An arginine with a second arginine for a neighbour sits on a loop between two strands of the target, a BlaI/MecI/CopY family transcriptional regulator from Caldiarchaeum subterraneum. The site also takes in those strands, a threonine-bearing loop and part of a helix.

The target's sequence is: MTTAKIKINIGNVTVEIEAPVDKIEEAVKNTIAAIRSTEPTAPTQPQTQTRKPITCKKAVEDLLADGWLQTGRTLAEVVSELERRGFLYDTTAVAHVLLDLVREGKLERVGEPRRYIYLAKKTPATQRLEENSTR

The binder, a nanobody, starts as: EVQLVESGGGLVQPGGSLTLSCAASGSTSNIFAMAWYRQAPGKKRELVAGIVNDAPPNYMDSVKGRFTISRDNAKNSVYLQMNSLRAEDTAVYYCTARRLGRSGGGAEEYWGQGTLVTVSS

Backbone model:
Amino acid sequence: MTTAKIKINIGNVTVEIEAPVDKIEEAVKNTIAAIRSTEPTAPTQPQTQTRKPITCKKAVEDLLADGWLQTGRTLAEVVSELERRGFLYDTTAVAHVLLDLVREGKLERVGEPRRYIYLAKKTPATQRLEENSTR
Amino acid sequence: EVQLVESGGGLVQPGGSLTLSCAASGSTSNIFAMAWYRQAPGKKRELVAGIVNDAPPNYMDSVKGRFTISRDNAKNSVYLQMNSLRAEDTAVYYCTARRLGRSGGGAEEYWGQGTLVTVSS
Repeated sequence: MTTAKIKINIGNVTVEIEAPVDKIEEAVKNTIAAIRSTEPTAPTQPQTQTRKPITCKKAVEDLLADGWLQTGRTLAEVVSELERRGFLYDTTAVAHVLLDLVREGKLERVGEPRRYIYLAKKTPATQRLEENSTR
Repeated sequence: EVQLVESGGGLVQPGGSLTLSCAASGSTSNIFAMAWYRQAPGKKRELVAGIVNDAPPNYMDSVKGRFTISRDNAKNSVYLQMNSLRAEDTAVYYCTARRLGRSGGGAEEYWGQGTLVTVSS
């Protein structure tokens, strides 16, 4: 059984990973994600946000993955929660991301203009029926 | 401004049923969502079921088919019918309500004190 050891340097963080060769790619991806989730909101944040995969869209997708959007949230609430998590994005940018996620089928938007509520769409169980339907 | 009072918790055997109730009072206009959360000892609080405006109810996967959330607009109340209860359903269950704010596009969130459900032999 062959293992590989990889040293990763991101900013001022250095991490060493050892994993089986056939799992090393997944281990690296998980490590990079973990490093990004622990980064401070210090003055270097604008540089990091513009040149790394941590984006407004990723930040909102993290809210979705946490289940925070299942109860319906307003644009203002999303902006405020991202700020509480240390992410400062322009309200227009957040609105654009929310609409992107609606177009992708990950969110629904309900209500009326300027008072829209965004909520997580139902589980993908319905989407899987077609791929297994042979009868 | 909004008070939430839960009831219906208690001790029940596996396979049994309970109905949780939550009544909202106070400034209940503009409530757009009501939901049940639960928190078991040592675990994160998790959404169990929710109703947002006219959207279909949503449920966490582990309770689909066993739990049903329903709403009585005349009484400003929401209910959680829990059937086929299991030990892992043991938790404090919290009712929540979310109301649109008057001027900022923000929302206010209110929580009840919680009602304990224990599923044990």

All structures and outcomes here are computed rather than measured, with each effect resting on how a structure prediction rates the interface. Numbering runs sequentially along each chain, without an antibody scheme. The starting design has no reliably predicted placement on the target, and each candidate is built from, and compared with, the best design so far.

With P57F+G105D+G106Y+A107S, predicted binding is about the same as at the start. In CDR2, F57 lies against target L119. In CDR3, D105 makes a backbone hydrogen bond to target T74, Y106 covers target A76, E77 and S80 on the helix, and S107 hydrogen-bonds to target E77. These plausible contacts do not explain the lack of gain, and the starting design stays.

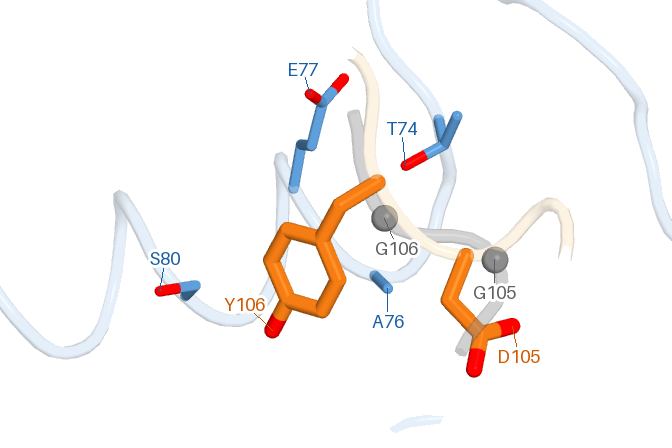
G106Y and G105D beside target T74, A76, E77 and S80, with old side chains gray, new ones orange and target residues blue. Dashes in these pictures mark polar contacts in a single prediction; the text counts only contacts that most of the models share.

P57F+G105A+A107S+E109D is expected to be a weaker binder. It shares two replacements with the previous candidate but lacks the tyrosine, among other differences, and has no dependable placement from which to read a cause.

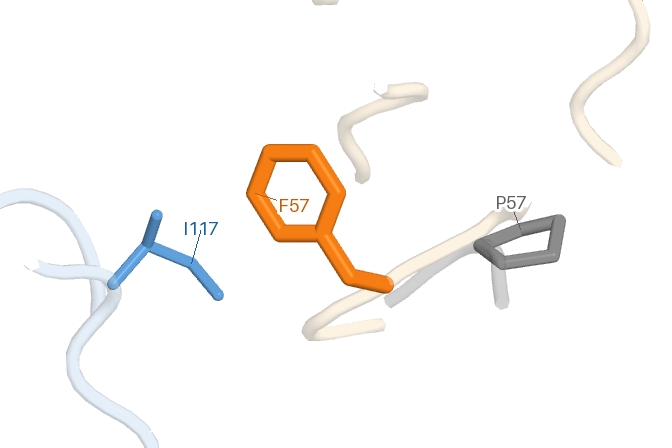
P57F near target I117, with the old binder laid onto the new pose.

Predicted binding is weaker for P57L+G101R+A107G+E109D. CDR2 loses a rigid proline while CDR3 gains a positive charge, but the complex is too uncertain to show what either does.

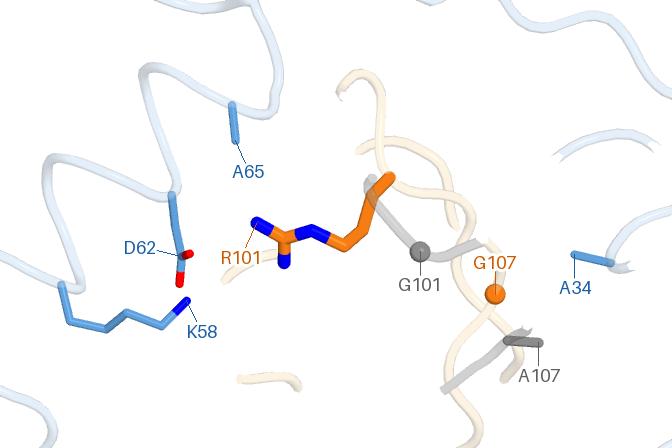
G101R and A107G overlaid in the new pose, near target A34, K58, D62 and A65.

F32M+N58D+G101A, one replacement in each CDR, is expected to hurt. Again there are no trustworthy contacts to explain the result.

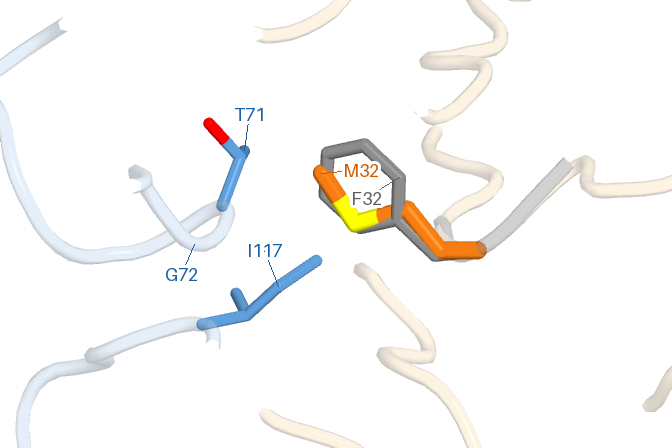
F32M overlaid in the new pose, near target T71, G72 and I117.

A33L+G101T+G105A+G106Y is expected to be a stronger binder and becomes the best design so far. The nanobody now has a defined placement. L33 in CDR1 rests on target T71; in CDR3, T101 grazes target R115, A105 makes a backbone hydrogen bond to target T74, and Y106 lies on target A76. Replacing three glycines may stiffen CDR3 while the larger side chains add nonpolar contact, though no single replacement can be credited.

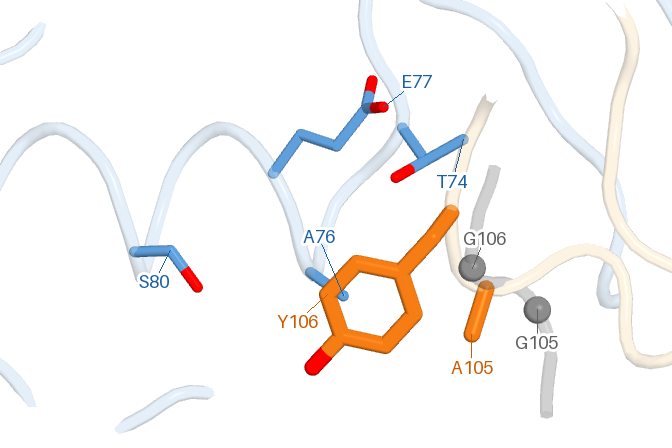
G106Y and G105A beside target T74, A76, E77 and S80.

Adding V52I+N58S+T101L+S103G makes predicted binding much weaker, and the placement becomes uncertain. V52 in CDR2 had nestled against target T71 and L119, whereas the other three made only glancing contacts. An extra carbon may crowd that spot, or the new glycine may loosen CDR3.

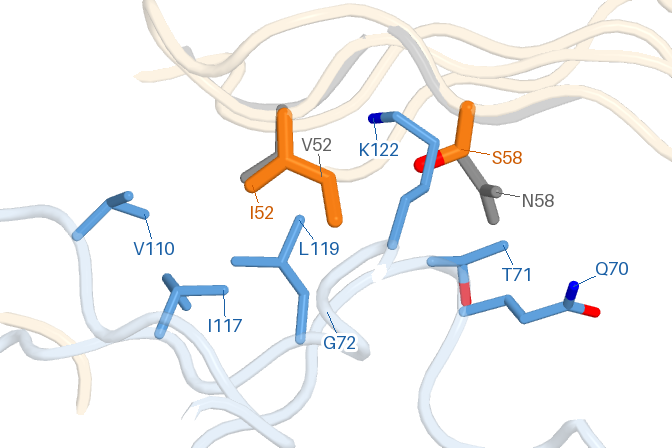
V52I and N58S laid onto the earlier pose, near target Q70, T71, L119 and K122.

L100Q alone is expected to hurt greatly. This CDR3 leucine lies against target R115 and I117, and with glutamine no reliable complex emerges. An isoleucine and the aliphatic stem of an arginine offer a greasy surface, which probably cannot repay an amide for the water it sheds.

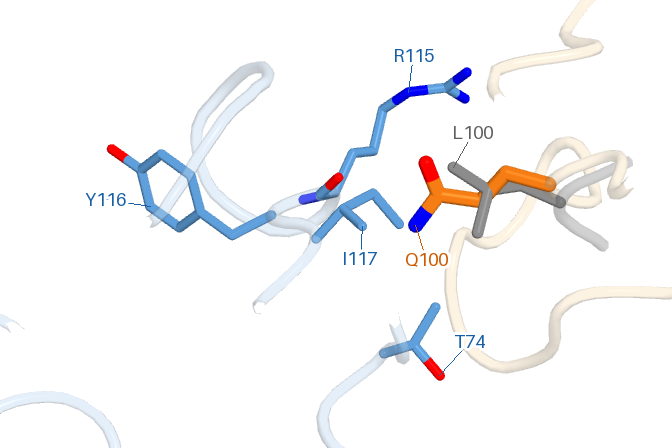
L100Q beside target T74, R115, Y116 and I117.

P57D+N58H+S103E+Y106M is expected to be a much weaker binder. The tyrosine ring on target A76 goes, and the placement is lost. S103 had skimmed target R114 and R115, so glutamate might seem a natural partner, but any attraction fails to rescue this combination.

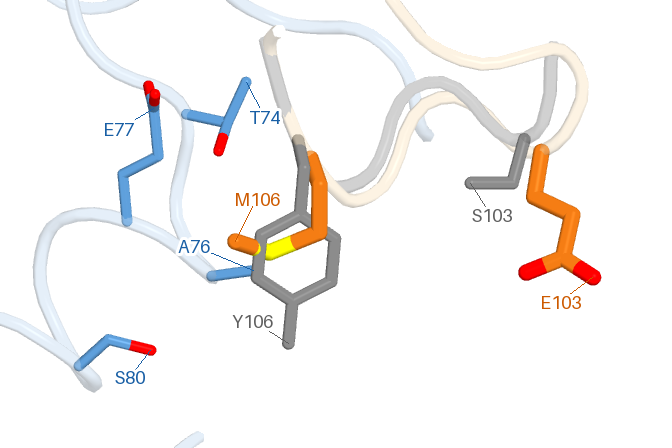
Y106M and S103E with target T74, A76, E77 and S80.

For N58H+R98W+T101Y+Y106D, predicted binding is far weaker, with no settled placement. R98 in CDR3 had hydrogen-bonded to the backbone of target G72 and formed a salt bridge with target E77, despite lying against the like-charged target R73. Tryptophan cannot keep that bridge, and D106 would bring negative charge toward target E77; either could contribute.

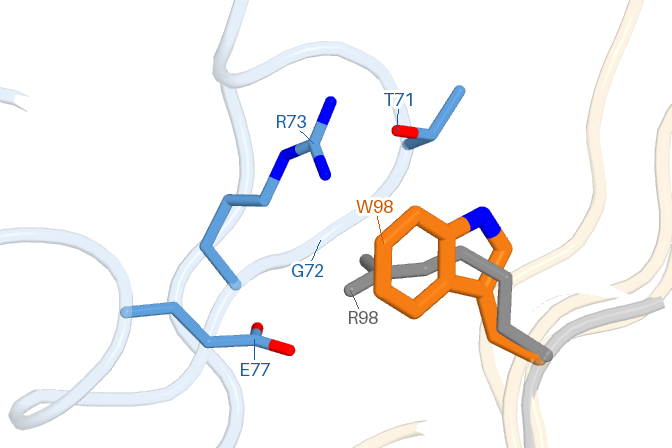
R98W laid onto the earlier pose, among target T71, G72, R73 and E77.

L100I is expected to hurt. The side chain keeps its size and nonpolar character, yet the fit against target R115 and I117 is no longer reliably modelled. Shape seems to matter here, since isoleucine branches closer to the backbone than leucine.

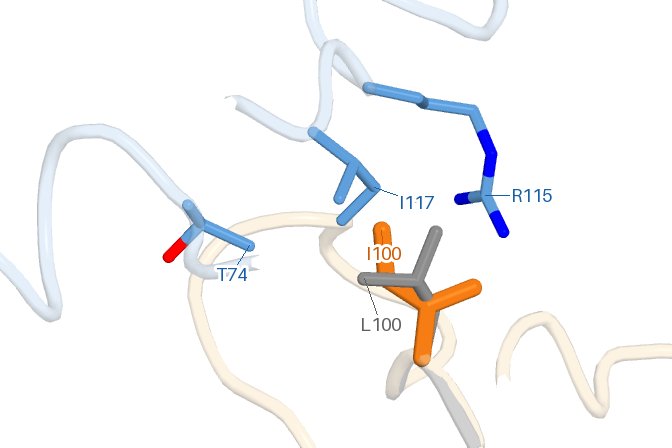
L100I laid onto the earlier pose, beside target T74, R115 and I117.

With P56A+P57T+L100V, predicted binding is much weaker and the complex ill-defined. Of the CDR2 prolines, P56 only brushed target E108 and P57 had no lasting contact, though both may shape their loop. Valine is short and branches early, consistent with a preference for leucine at 100, but its effect is not isolated.

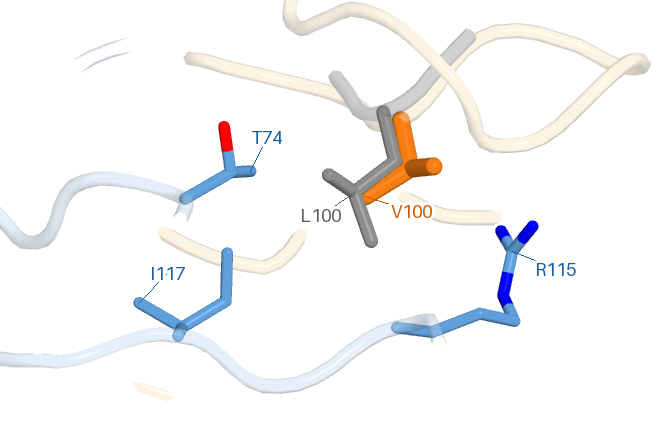
L100V laid onto the earlier pose, beside target T74, R115 and I117.

L33G+A105G+Y106V+A107P leaves predicted binding about the same and is not kept. G33 gives up target T71, but G105 retains the backbone bond to target T74, V106 meets target A76 and E77, and P107 leans on target T74 and E77 in place of a backbone bond. Elsewhere, N58 gains a hydrogen bond to target Q70 as R102 loses one to target R115. The gains and losses may cancel.

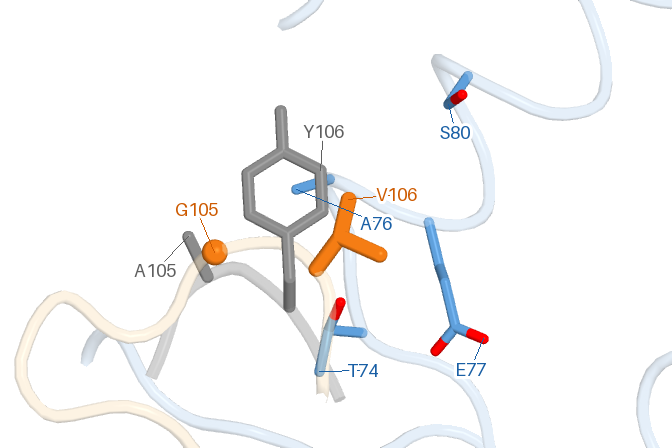
Y106V and A105G beside target T74, A76, E77 and S80.

A107S is expected to help, and it is carried forward. This CDR3 position keeps its backbone hydrogen bond to target E77 and adds another through the new hydroxyl. A small donor suits a carboxylate, which probably explains the gain, even though R98 loses its salt bridge to that glutamate and its packing against target R73.

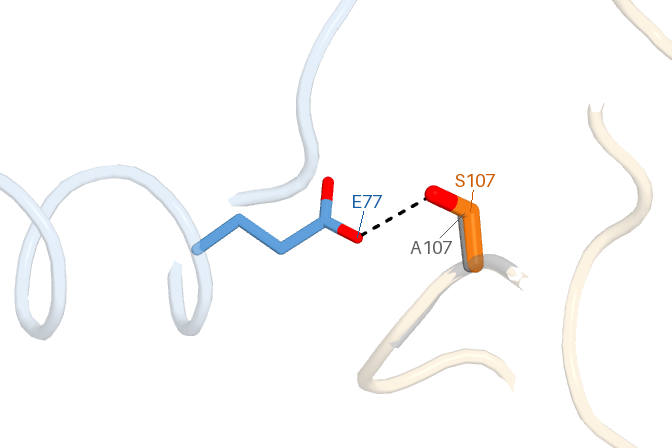
A107S beside target E77.

L33N+S103G+A105G is expected to be a much weaker binder. The contacts change only modestly: N33 still meets target T71, G105 still bonds to target T74, and G103 loses a light touch on target R114. R98 trades a hydrogen bond to target T71 for its earlier contacts with target R73 and E77. This hardly explains so large a drop; a more flexible CDR3 or the cost of burying asparagine might.

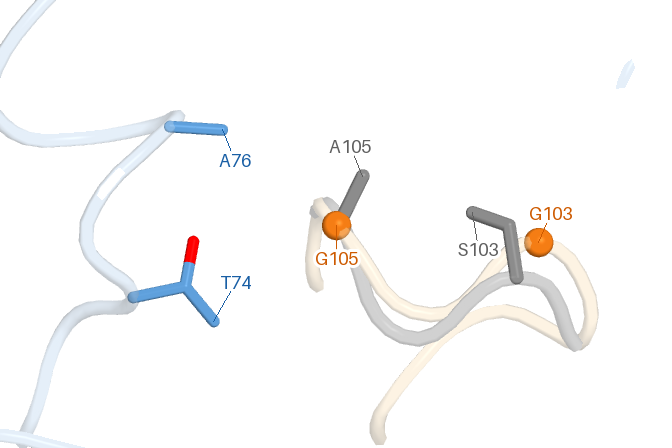
A105G and S103G overlaid in the new pose, with target T74 and A76.

A55L is expected to make little difference and is left behind. In CDR2, alanine only grazed target E108 and L119, while leucine lies against both and against target V110. Perhaps the added nonpolar contact is offset by covering a charged glutamate.

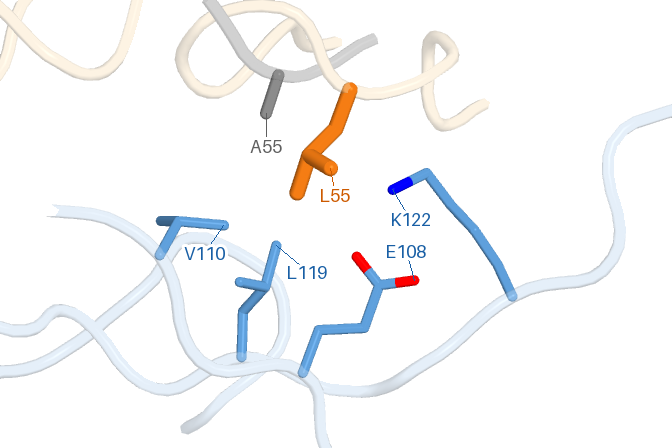
A55L beside target E108, V110, L119 and K122.

Predicted binding with V52Y+N53G+A55G+N58S is far weaker, and the placement is lost. Tyrosine may be too bulky for valine's place against target T71 and L119. Glycine also removes the side chain with which N53 met target V110, and two new glycines could slacken CDR2.

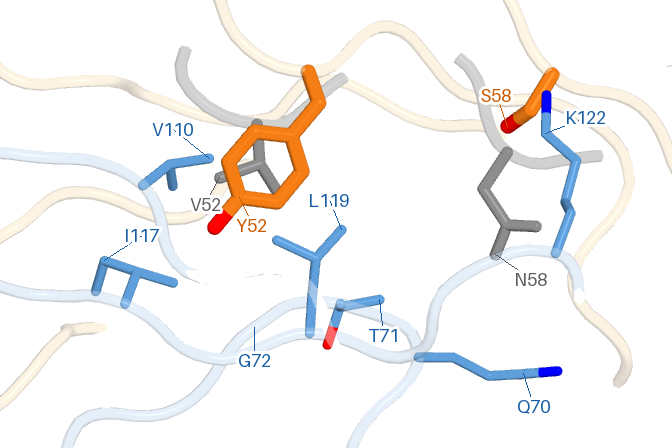
V52Y and N58S near target Q70, T71, V110, L119 and K122.

N30D+N58D+E109D is expected to be a stronger binder and is kept. In CDR1, D30 turns a faint contact with target R115 into a salt bridge. In CDR2, D58 goes from brushing target Q70 to hydrogen-bonding with it and forming a salt bridge with target K122. F32 also settles against target G72, while D109 has no steady contact. Charge pairing is the likely cause, though the shares are unknown. N58D and E109D both appeared in unfavorable combinations on the starting design, so context may matter.

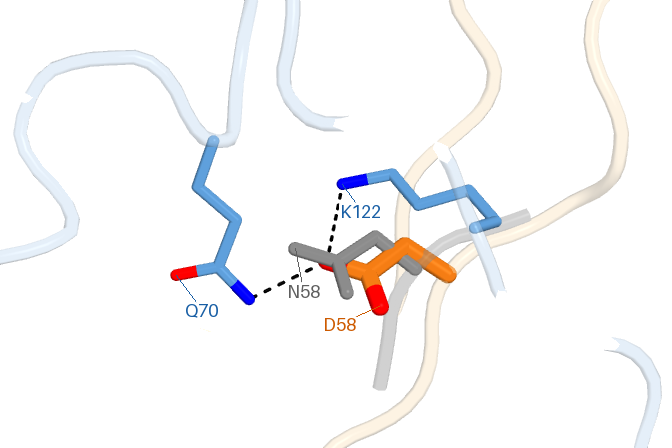
N58D beside target Q70 and K122.

R102P leaves predicted binding essentially unchanged and is not adopted. The backbone hydrogen bond to target R115 survives, suggesting that this CDR3 position works through its main chain.

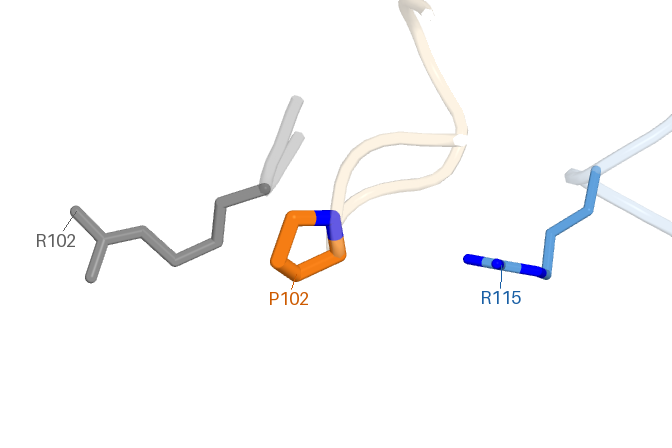
R102P beside target R115.

The best design overall carries N30D+A33L+N58D+G101T+G105A+G106Y+A107S+E109D. Its predicted binding is far stronger than that of the start, with moderate confidence in the modelled interface.

Its sequence is: EVQLVESGGGLVQPGGSLTLSCAASGSTSDIFLMAWYRQAPGKKRELVAGIVNDAPPDYMDSVKGRFTISRDNAKNSVYLQMNSLRAEDTAVYYCTARRLTRSGAYSEDYWGQGTLVTVSS

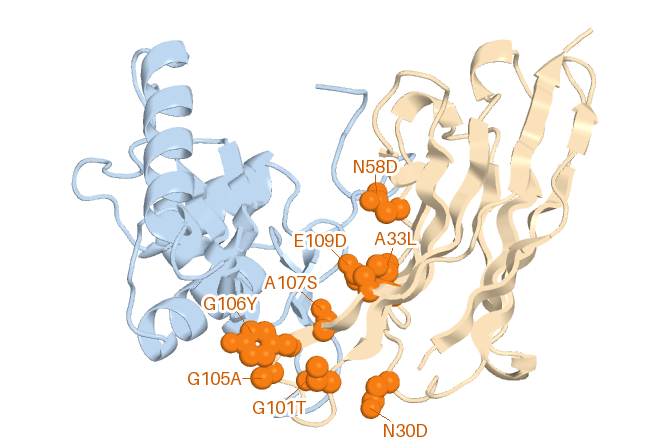
The final complex, with the target pale blue, the binder pale orange and side chains that differ from the start as orange spheres.

Against this target, the predictions favor nonpolar contacts supported by matched polar partners. The clearest preferences, each isolated by single replacements, are leucine at binder position 100 against target R115 and I117, and serine at 107 for target E77. Evidence from combinations favors aspartates at 30 and 58 facing target R115 and K122, a compact valine at 52 against target T71 and L119, and arginine at 98 bonding to target T71 and G72. Leucine at 33 and tyrosine at 106 add packing, although glycine and valine there are tolerated in one combination, and positions 102 and 105 bond through the backbone. The predictions disfavor glutamine or early branching at 100 and, less certainly, extra bulk at 52, an acid at 106 and glycine at 53 or 103.